Researcher: The target is D,D-heptose 1,7-bisphosphate phosphatase from Verrucomicrobiota: MPDRKAVFFDRDGTLMEEEDHCDCPTRVRAIKGVKEGLKQLKDAGWAAIIITNQSGIGRGYFTMADFEAVNQELYRQIGGGIDGAYCCPDLPTNPTPRRKPGIGMIEEAVRDHGIDTRKSWFVGDKPIDIQCGQNAGCRTILVRTGYGAKGEASASPDFVVDDAAAAIQIILSHS

The starting design is a 76-residue minibinder: RRRRSPALQFYRELFERVRAHVAGGSAALRAQFEGFRRLFEEFMEENRDPLENDRPPNAGAEELVLDVAAVLMQQQ

Predicted complex (target, then binder):
């Protein structure tokens, strides 16, 4: 039986500033407080997992290697603390089950890390993140960074907070 | 003179398809649709120039709209 608790995070607009198809490390700007928050999550026994739709790959704007380079710069800025990252290159118009709000990437993370999604949270800045978390049986937090303020009325999260650092504090206080 | 833009028509037809789909839905689904309506109206206004000229809108903003539409279309 998987029994590990996790926080699933969107990347763009949640852990780092939204750049609309960020394609290189020089554009990475980690959200303030995320580094410290991830350390607190790790110390409290949470896995931290990135679940990200990257349609820029499917659109031909950048490559998987570019995506990985962006991730490595993000990890440098946030001090590590990410246990896994899952990327879906699909266009929104031709999704596989891996593309959020589908749960295919979460299912991969569950298998790889032994996660119990009912003990877990999904933090993201878009309505699809909230729906993806709900589809997987997670509790959900919408952050207002990135597209979060714009999409807030289109989502039904358990909590709405200003940013991922605040989201982490909600999670720690509700566990 | 722009009588009609195929790009504008595509998004207007998408909106009407979502509206029609959610019309008999739960109060919660209709509330999410009202959130989508505001999001859609903002998208159309912010992307008015490219859409009136049959050019692609901002890709990130389009993706947000298309993804929310897909969420609503999956629900009963």
């Amino acid at each position: 039986m998987p029994d590990r608790k996790a926080v699933f995070f969107d990347r763009d607009g949640t852990l780092m500033e939204e750049e609309d198809h960020c394609d290189c490390p020089t554009r990475v700007r980690a959200i303030k407080g995320v580094k410290e928050g991830l350390k607190q999550l790790k110390d409290a026994g949470w896995a931290a997992i990135i679940i990200t739709n990257q349609s820029g790959i499917g659109r031909g704007y950048f490559t998987m290697a570019d995506f990985e380079a962006v991730n490595q710069e993000l990890y440098r800025q946030i001090g590590g603390g990410i246990d896994g990252a899952y990327c879906c290159p699909d266009l929104p118009t031709n999704p596989t089950p891996r593309r959020k709000p589908g749960i295919g990437m979460i299912e991969e993370a569950v298998r790889d890390h032994g996660i119990d999604t009912r003990k877990s949270w999904f933090v993201g800045d878009k309505p699809i993140d909230i729906q993806c978390g709900q589809n997987a049986g997670c509790r959900t937090i919408l952050v207002r960074t990135g597209y979060g303020a714009k999409g807030e009325a289109s989502a039904s999260p358990d909590f709405v907070v200003d940013d991922a650092a605040a989201a982490i504090q909600i999670i720690l206080s509700h566990s | 003179r722009r009588r009609r833009s195929p790009a504008l028509q595509f998004y207007r037809e998408l909106f009407e398809r979502v509206r029609a789909h959610v019309a008999g839905g739960s109060a919660a689904l209709r509330a999410q649709f009202e959130g989508f309506r505001r999001l859609f109206e903002e998208f159309m206004e912010e992307n008015r120039d490219p859409l009136e000229n049959d050019r692609p809108p901002n890709a990130g903003a389009e993706e947000l709209v298309l993804d929310v539409a897909a969420v609503l279309m999956q629900q009963q």

Where do they meet?

Modeller: The binder's second helix forms salt bridges with target Lys150 and backbone hydrogen bonds to Ser154. Its third helix pairs acidic side chains with target Arg59 and Arg99 and rests against Pro92, Pro127, Ile128 and Tyr147. All structures and binding changes here are computed, not measured.

Researcher: Call the best design so far the parent. Does V71A with Q74H hold the target more firmly than the parent does?

Modeller: No, about as firmly, by prediction. Binder Ala71 keeps valine's contacts with target Ile128 and Gln131 and adds Pro127. Binder Gln74 only grazes target Pro101, whereas histidine lies against it and hydrogen-bonds to Asn135. Binder Glu46 loses its salt bridge to target Lys150, perhaps offsetting these gains. The parent stays.

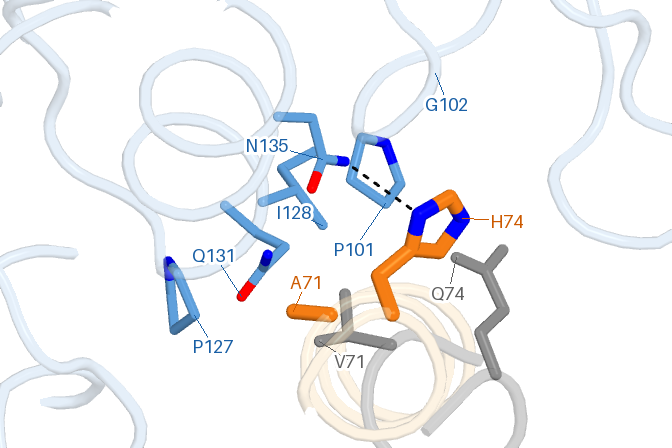
V71A and Q74H near target Pro101, Ile128 and Asn135, with old side chains gray, new ones orange and target residues blue. Here and below, any dashes link polar atoms that lie close in one sampled model; the text goes by what most predictions agree on, which may be fewer bonds.

Researcher: Does the E63D and V68T variant enhance binding?

Modeller: Yes, it enhances predicted binding and becomes the parent. The binder's shorter Asp63 keeps the hydrogen bond to target Ser55, switches its salt bridge from Arg99 to Arg59, and meets Pro92. Binder Thr68 touches target Pro127 as valine does. The shorter acid may fit better, though neither edit is tested alone.

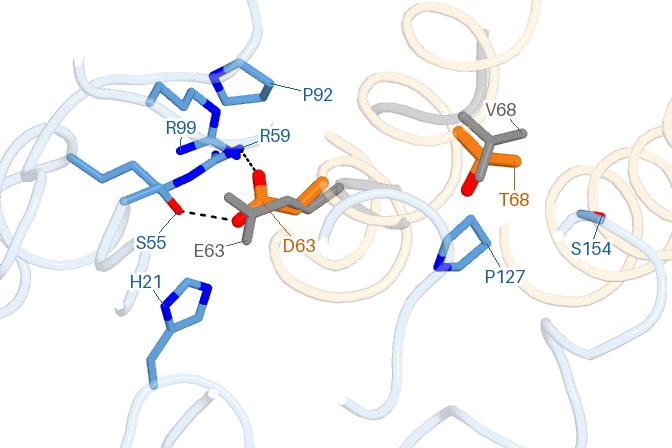
E63D and V68T with target Ser55, Arg59, Arg99 and Pro127.

Researcher: Does E42Q with A59M reduce binding?

Modeller: No, predicted binding holds, and the parent stays. Binder residue 42 only skims target Lys150 either way. Binder Met59 adds target Gly56 to alanine's contacts with His21, Arg59 and Tyr61, without evident benefit.

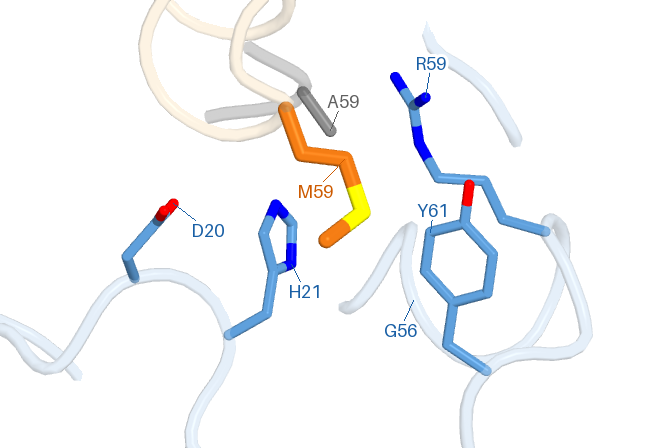
A59M among target His21, Gly56, Arg59 and Tyr61.

Researcher: I'm curious whether G60K with L64F leaves the target bound more firmly.

Modeller: Yes, more firmly in the model, and both edits carry forward. Where glycine offers almost no contact, binder Lys60 forms salt bridges with target Asp12 and Glu18 and lies against Asp20 and His21. Binder Phe64 extends leucine's contact with target Tyr147 to Lys126, Pro127, Lys150 and Gly151. A positive charge plausibly suits the acidic loop residues, and a broad nonpolar ring the neighbouring surface.

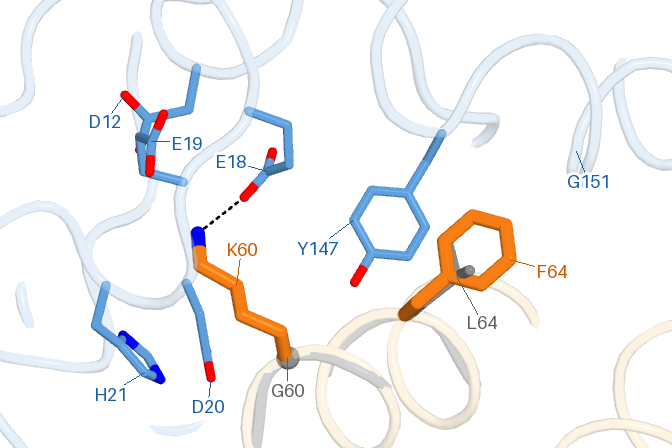
G60K and L64F with target Asp12, Glu18 and Tyr147.

Researcher: Does N58I with Q75L enhance binding?

Modeller: No, it reduces predicted binding. Both edits sit in binder loops. Ile58 trades a faint contact with target Asp20 for packing against Tyr61, while binder Leu75 cannot keep glutamine's hydrogen bond to target Gln131. Binder Lys60 also loses its salt bridges, which may contribute.

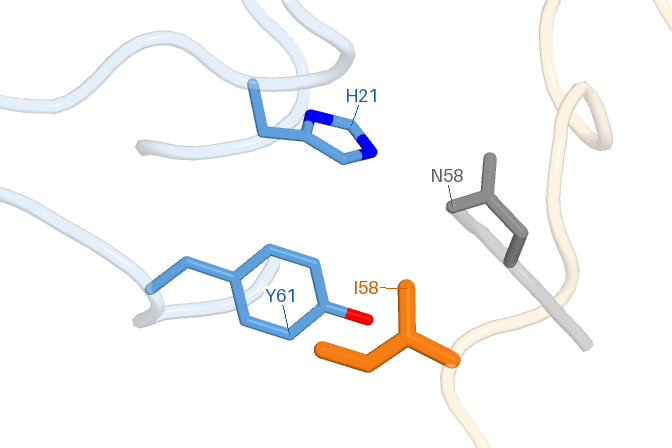
N58I near target His21 and Tyr61, with the old binder laid onto the new pose.

Researcher: Does A28R with L39I reduce binding?

Modeller: No, it increases predicted binding, giving a new parent. In the binder's second helix, Arg28 just reaches target Ser156, where alanine has no steady contact. Binder Ile39, like leucine, only brushes target Lys150, Gly151 and Ser154. These contacts don't explain the gain.

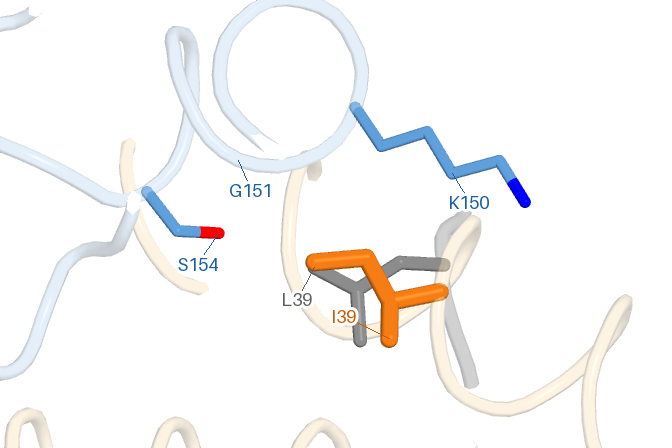
L39I beside target Lys150, Gly151 and Ser154.

Researcher: Is the target held more firmly with F64I and Q74M?

Modeller: No, less firmly, the model predicts. Binder Ile64 keeps target Lys126 and Tyr147 but loses Lys150, perhaps because it covers less surface than the ring. Binder Met74 exchanges glutamine's hydrogen bond to target Asn135 for contact with Pro101.

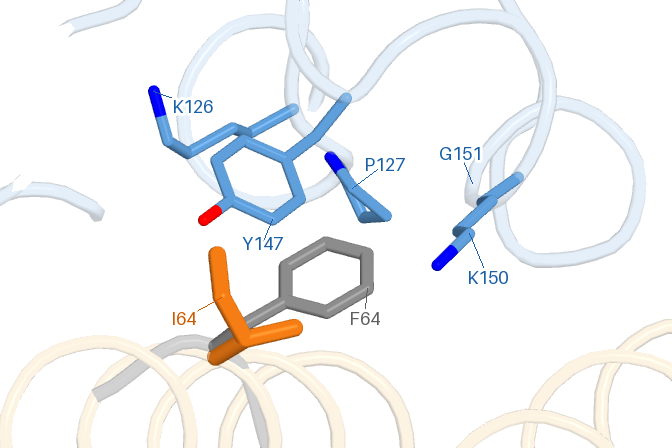
F64I with target Lys126, Tyr147 and Lys150.

Researcher: Does the R38A and F64D variant enhance binding?

Modeller: No, it greatly reduces predicted binding. Binder Ala38 gives up only a glancing contact with target Ala153. Binder Asp64 retains target Tyr147 but loses Lys126 and Lys150, and binder Lys60 now sits near the like-charged target Lys126. Despite its lysines, this patch seems to prefer nonpolar packing to a short acid.

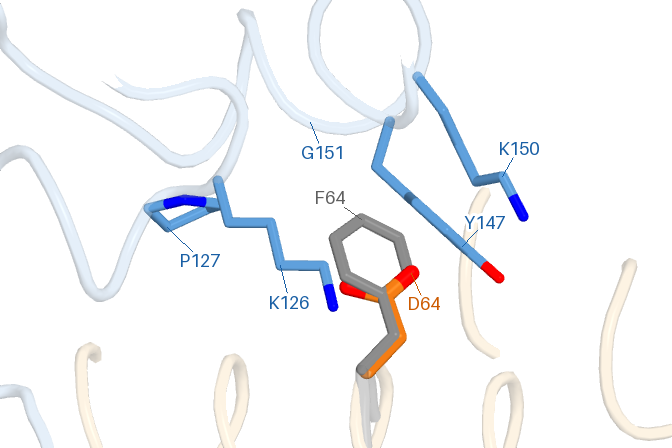
F64D with target Lys126, Tyr147 and Lys150.

Researcher: Does N58E with Q75L reduce binding?

Modeller: Yes, predicted binding falls sharply. In the parent, Asn58 and Gln75 hydrogen-bond to target Asp20 and Gln131, respectively. Glutamate might repel that aspartate, and leucine lacks a polar group, but the variant cannot be placed reliably, so its contacts are unknown.

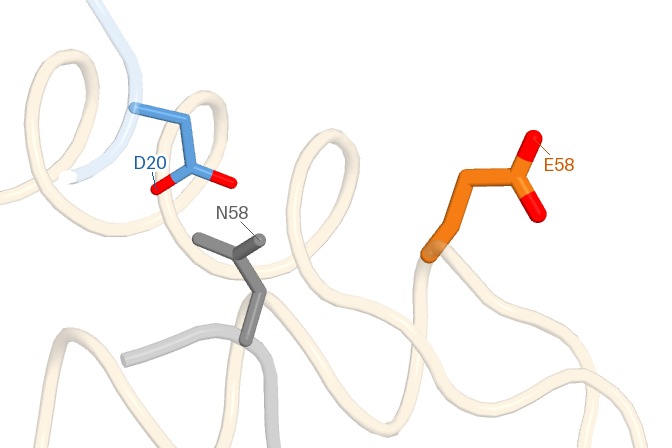
N58E near target Asp20, with the variant laid onto the parent's pose.

Researcher: Do A59Q and D63Y leave the target bound more firmly?

Modeller: No, less firmly, by prediction. Binder Gln59 hydrogen-bonds to target Tyr61 but loses alanine's contacts with His21 and Arg59. Binder Tyr63 replaces the salt bridge to target Arg59 with a hydrogen bond and packing, and binder Glu62 loses its bridge too. That arginine probably prefers acidic partners.

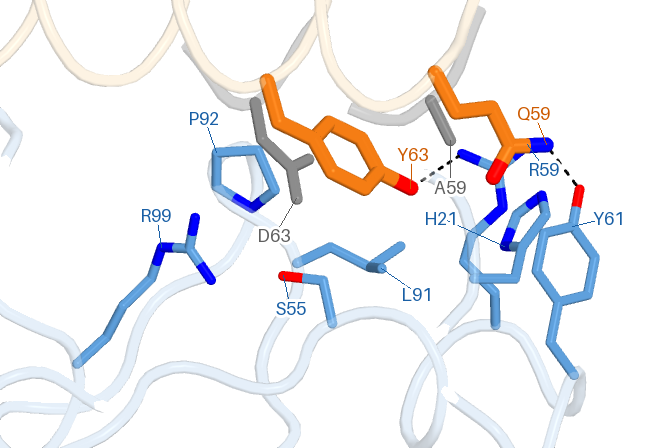
A59Q and D63Y with target Ser55, Arg59 and Tyr61.

Researcher: Does R38Y with E62K enhance binding?

Modeller: No, it reduces modelled binding. Neither new side chain touches the target steadily. Binder Arg38 has little contact to lose, but reversing the charge of binder Glu62 removes a salt bridge to target Arg59, a plausible cost.

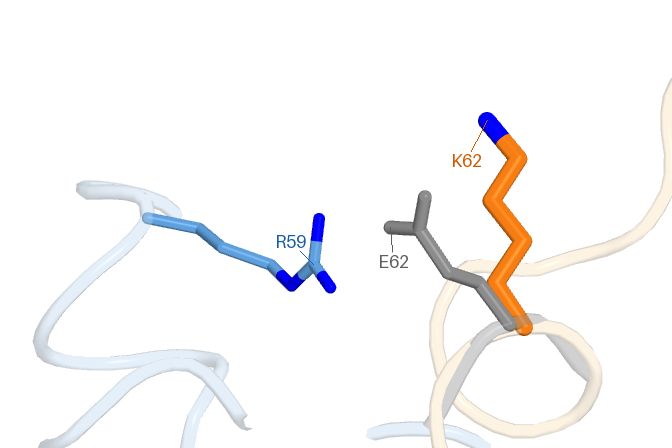
E62K beside target Arg59.

Researcher: Does F36Q with T68I reduce binding?

Modeller: Yes, by a large predicted margin. Binder Gln36 still hydrogen-bonds to target Ser154, though no longer through its backbone, and binder Ile68 still meets target Pro127. However, binder Gln32 loses a backbone hydrogen bond to target Ser154, and binder Glu42 its salt bridge to target Lys150. The second helix may sit less well.

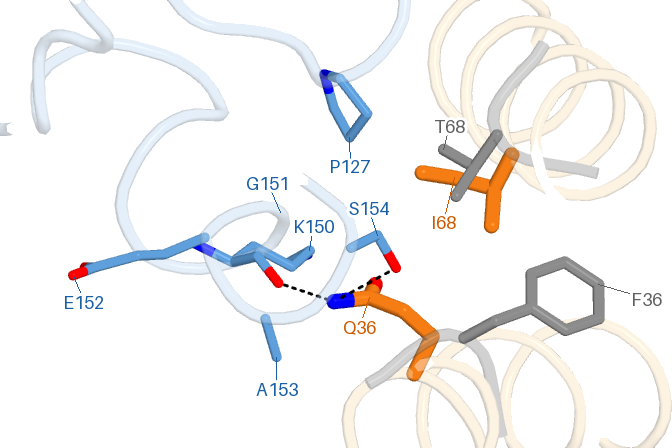
F36Q and T68I with target Pro127, Lys150 and Ser154.

Researcher: I'm curious whether Q32Y with F64Y gives a firmer hold.

Modeller: No, the predicted hold is far weaker, with no dependable binding arrangement. The parent's Gln32 hydrogen-bonds to target Ser154, and its Phe64 lies against target Lys126, Tyr147 and Lys150. Extra bulk at 32 or a hydroxyl at 64 could disrupt that fit, but the effects can't be separated.

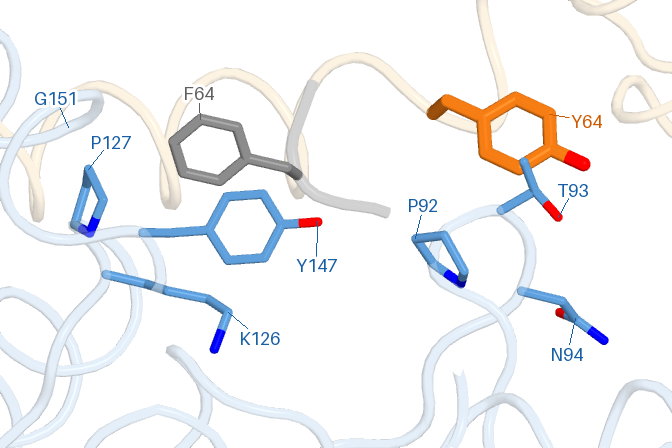
F64Y near target Lys126, Pro127 and Tyr147, with the variant laid onto the parent's pose.

Researcher: Does the K60Y and D67L variant enhance binding?

Modeller: No, predicted binding drops steeply, and the binder's placement is uncertain. The edits remove the charges that pair binder Lys60 with target Asp12 and Glu18, and binder Asp67 with target Arg99. Those pairs may anchor the third helix.

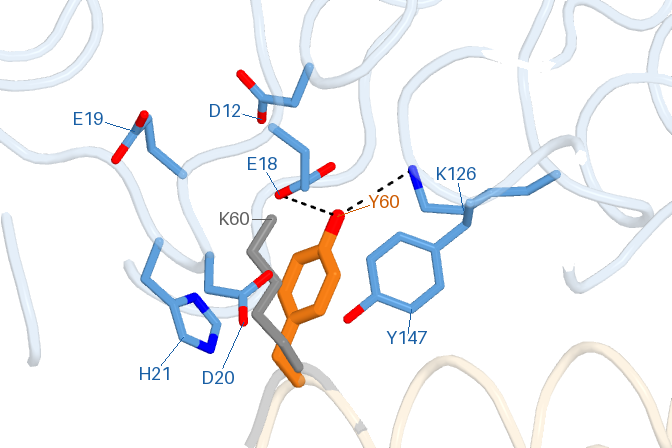
K60Y with target Asp12, Glu18, Asp20 and His21.

Researcher: Does F36Q with R38I reduce binding?

Modeller: Yes, severely in the model. Binder Gln36 loses the backbone hydrogen bond to target Ser154, and binder Ile38 loses arginine's faint contact with target Ala153. Both variants containing F36Q fare far worse, suggesting that phenylalanine helps position the second helix, although the edit is never isolated.

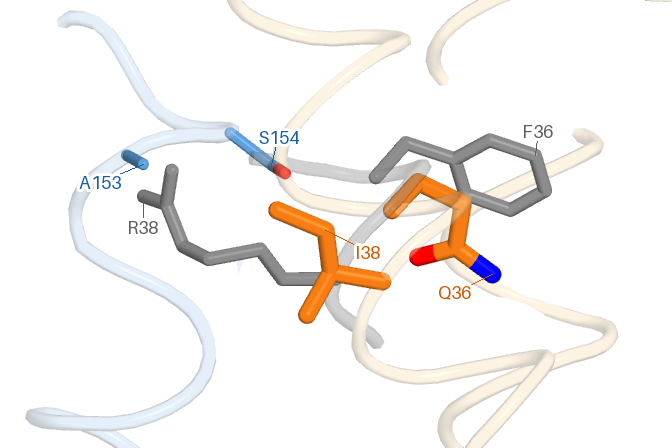
F36Q and R38I near target Ala153 and Ser154.

Researcher: Which design comes out best?

Modeller: The one carrying A28R, L39I, G60K, E63D, L64F and V68T, with a confidently modelled interface and far better predicted binding than the start: RRRRSPALQFYRELFERVRAHVAGGSARLRAQFEGFRRIFEEFMEENRDPLENDRPPNAKAEDFVLDTAAVLMQQQ

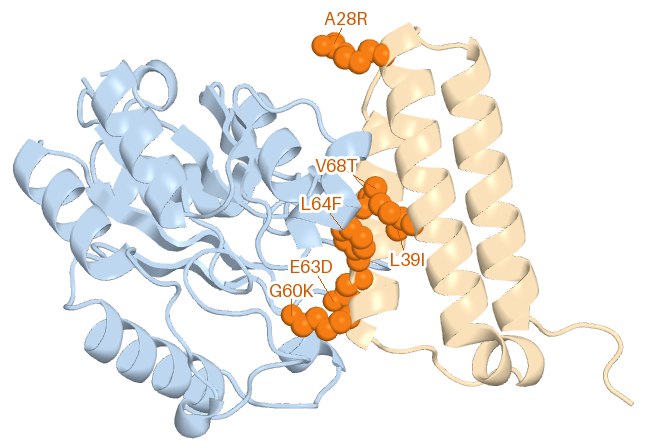
The final complex, with the target pale blue, the binder pale orange and side chains that differ from the start as orange spheres.

Researcher: What does this target want from a binder?

Modeller: The predictions favor matched charges along the binder's third helix: lysine at 60 for target Asp12 and Glu18, glutamate at 62 and aspartate at 63 for target Arg59, and aspartate at 67 for target Arg99. They favor phenylalanine at 64 against target Tyr147, binder Gln32 and Phe36 beside target Ser154, and amides at 58 and 75 to hydrogen-bond with target Asp20 and Gln131.

They disfavor removing or reversing those charges, replacing those amides, glutamine at 36, and isoleucine, aspartate or tyrosine at 64. Because the edits come in pairs, each single-position preference remains an inference.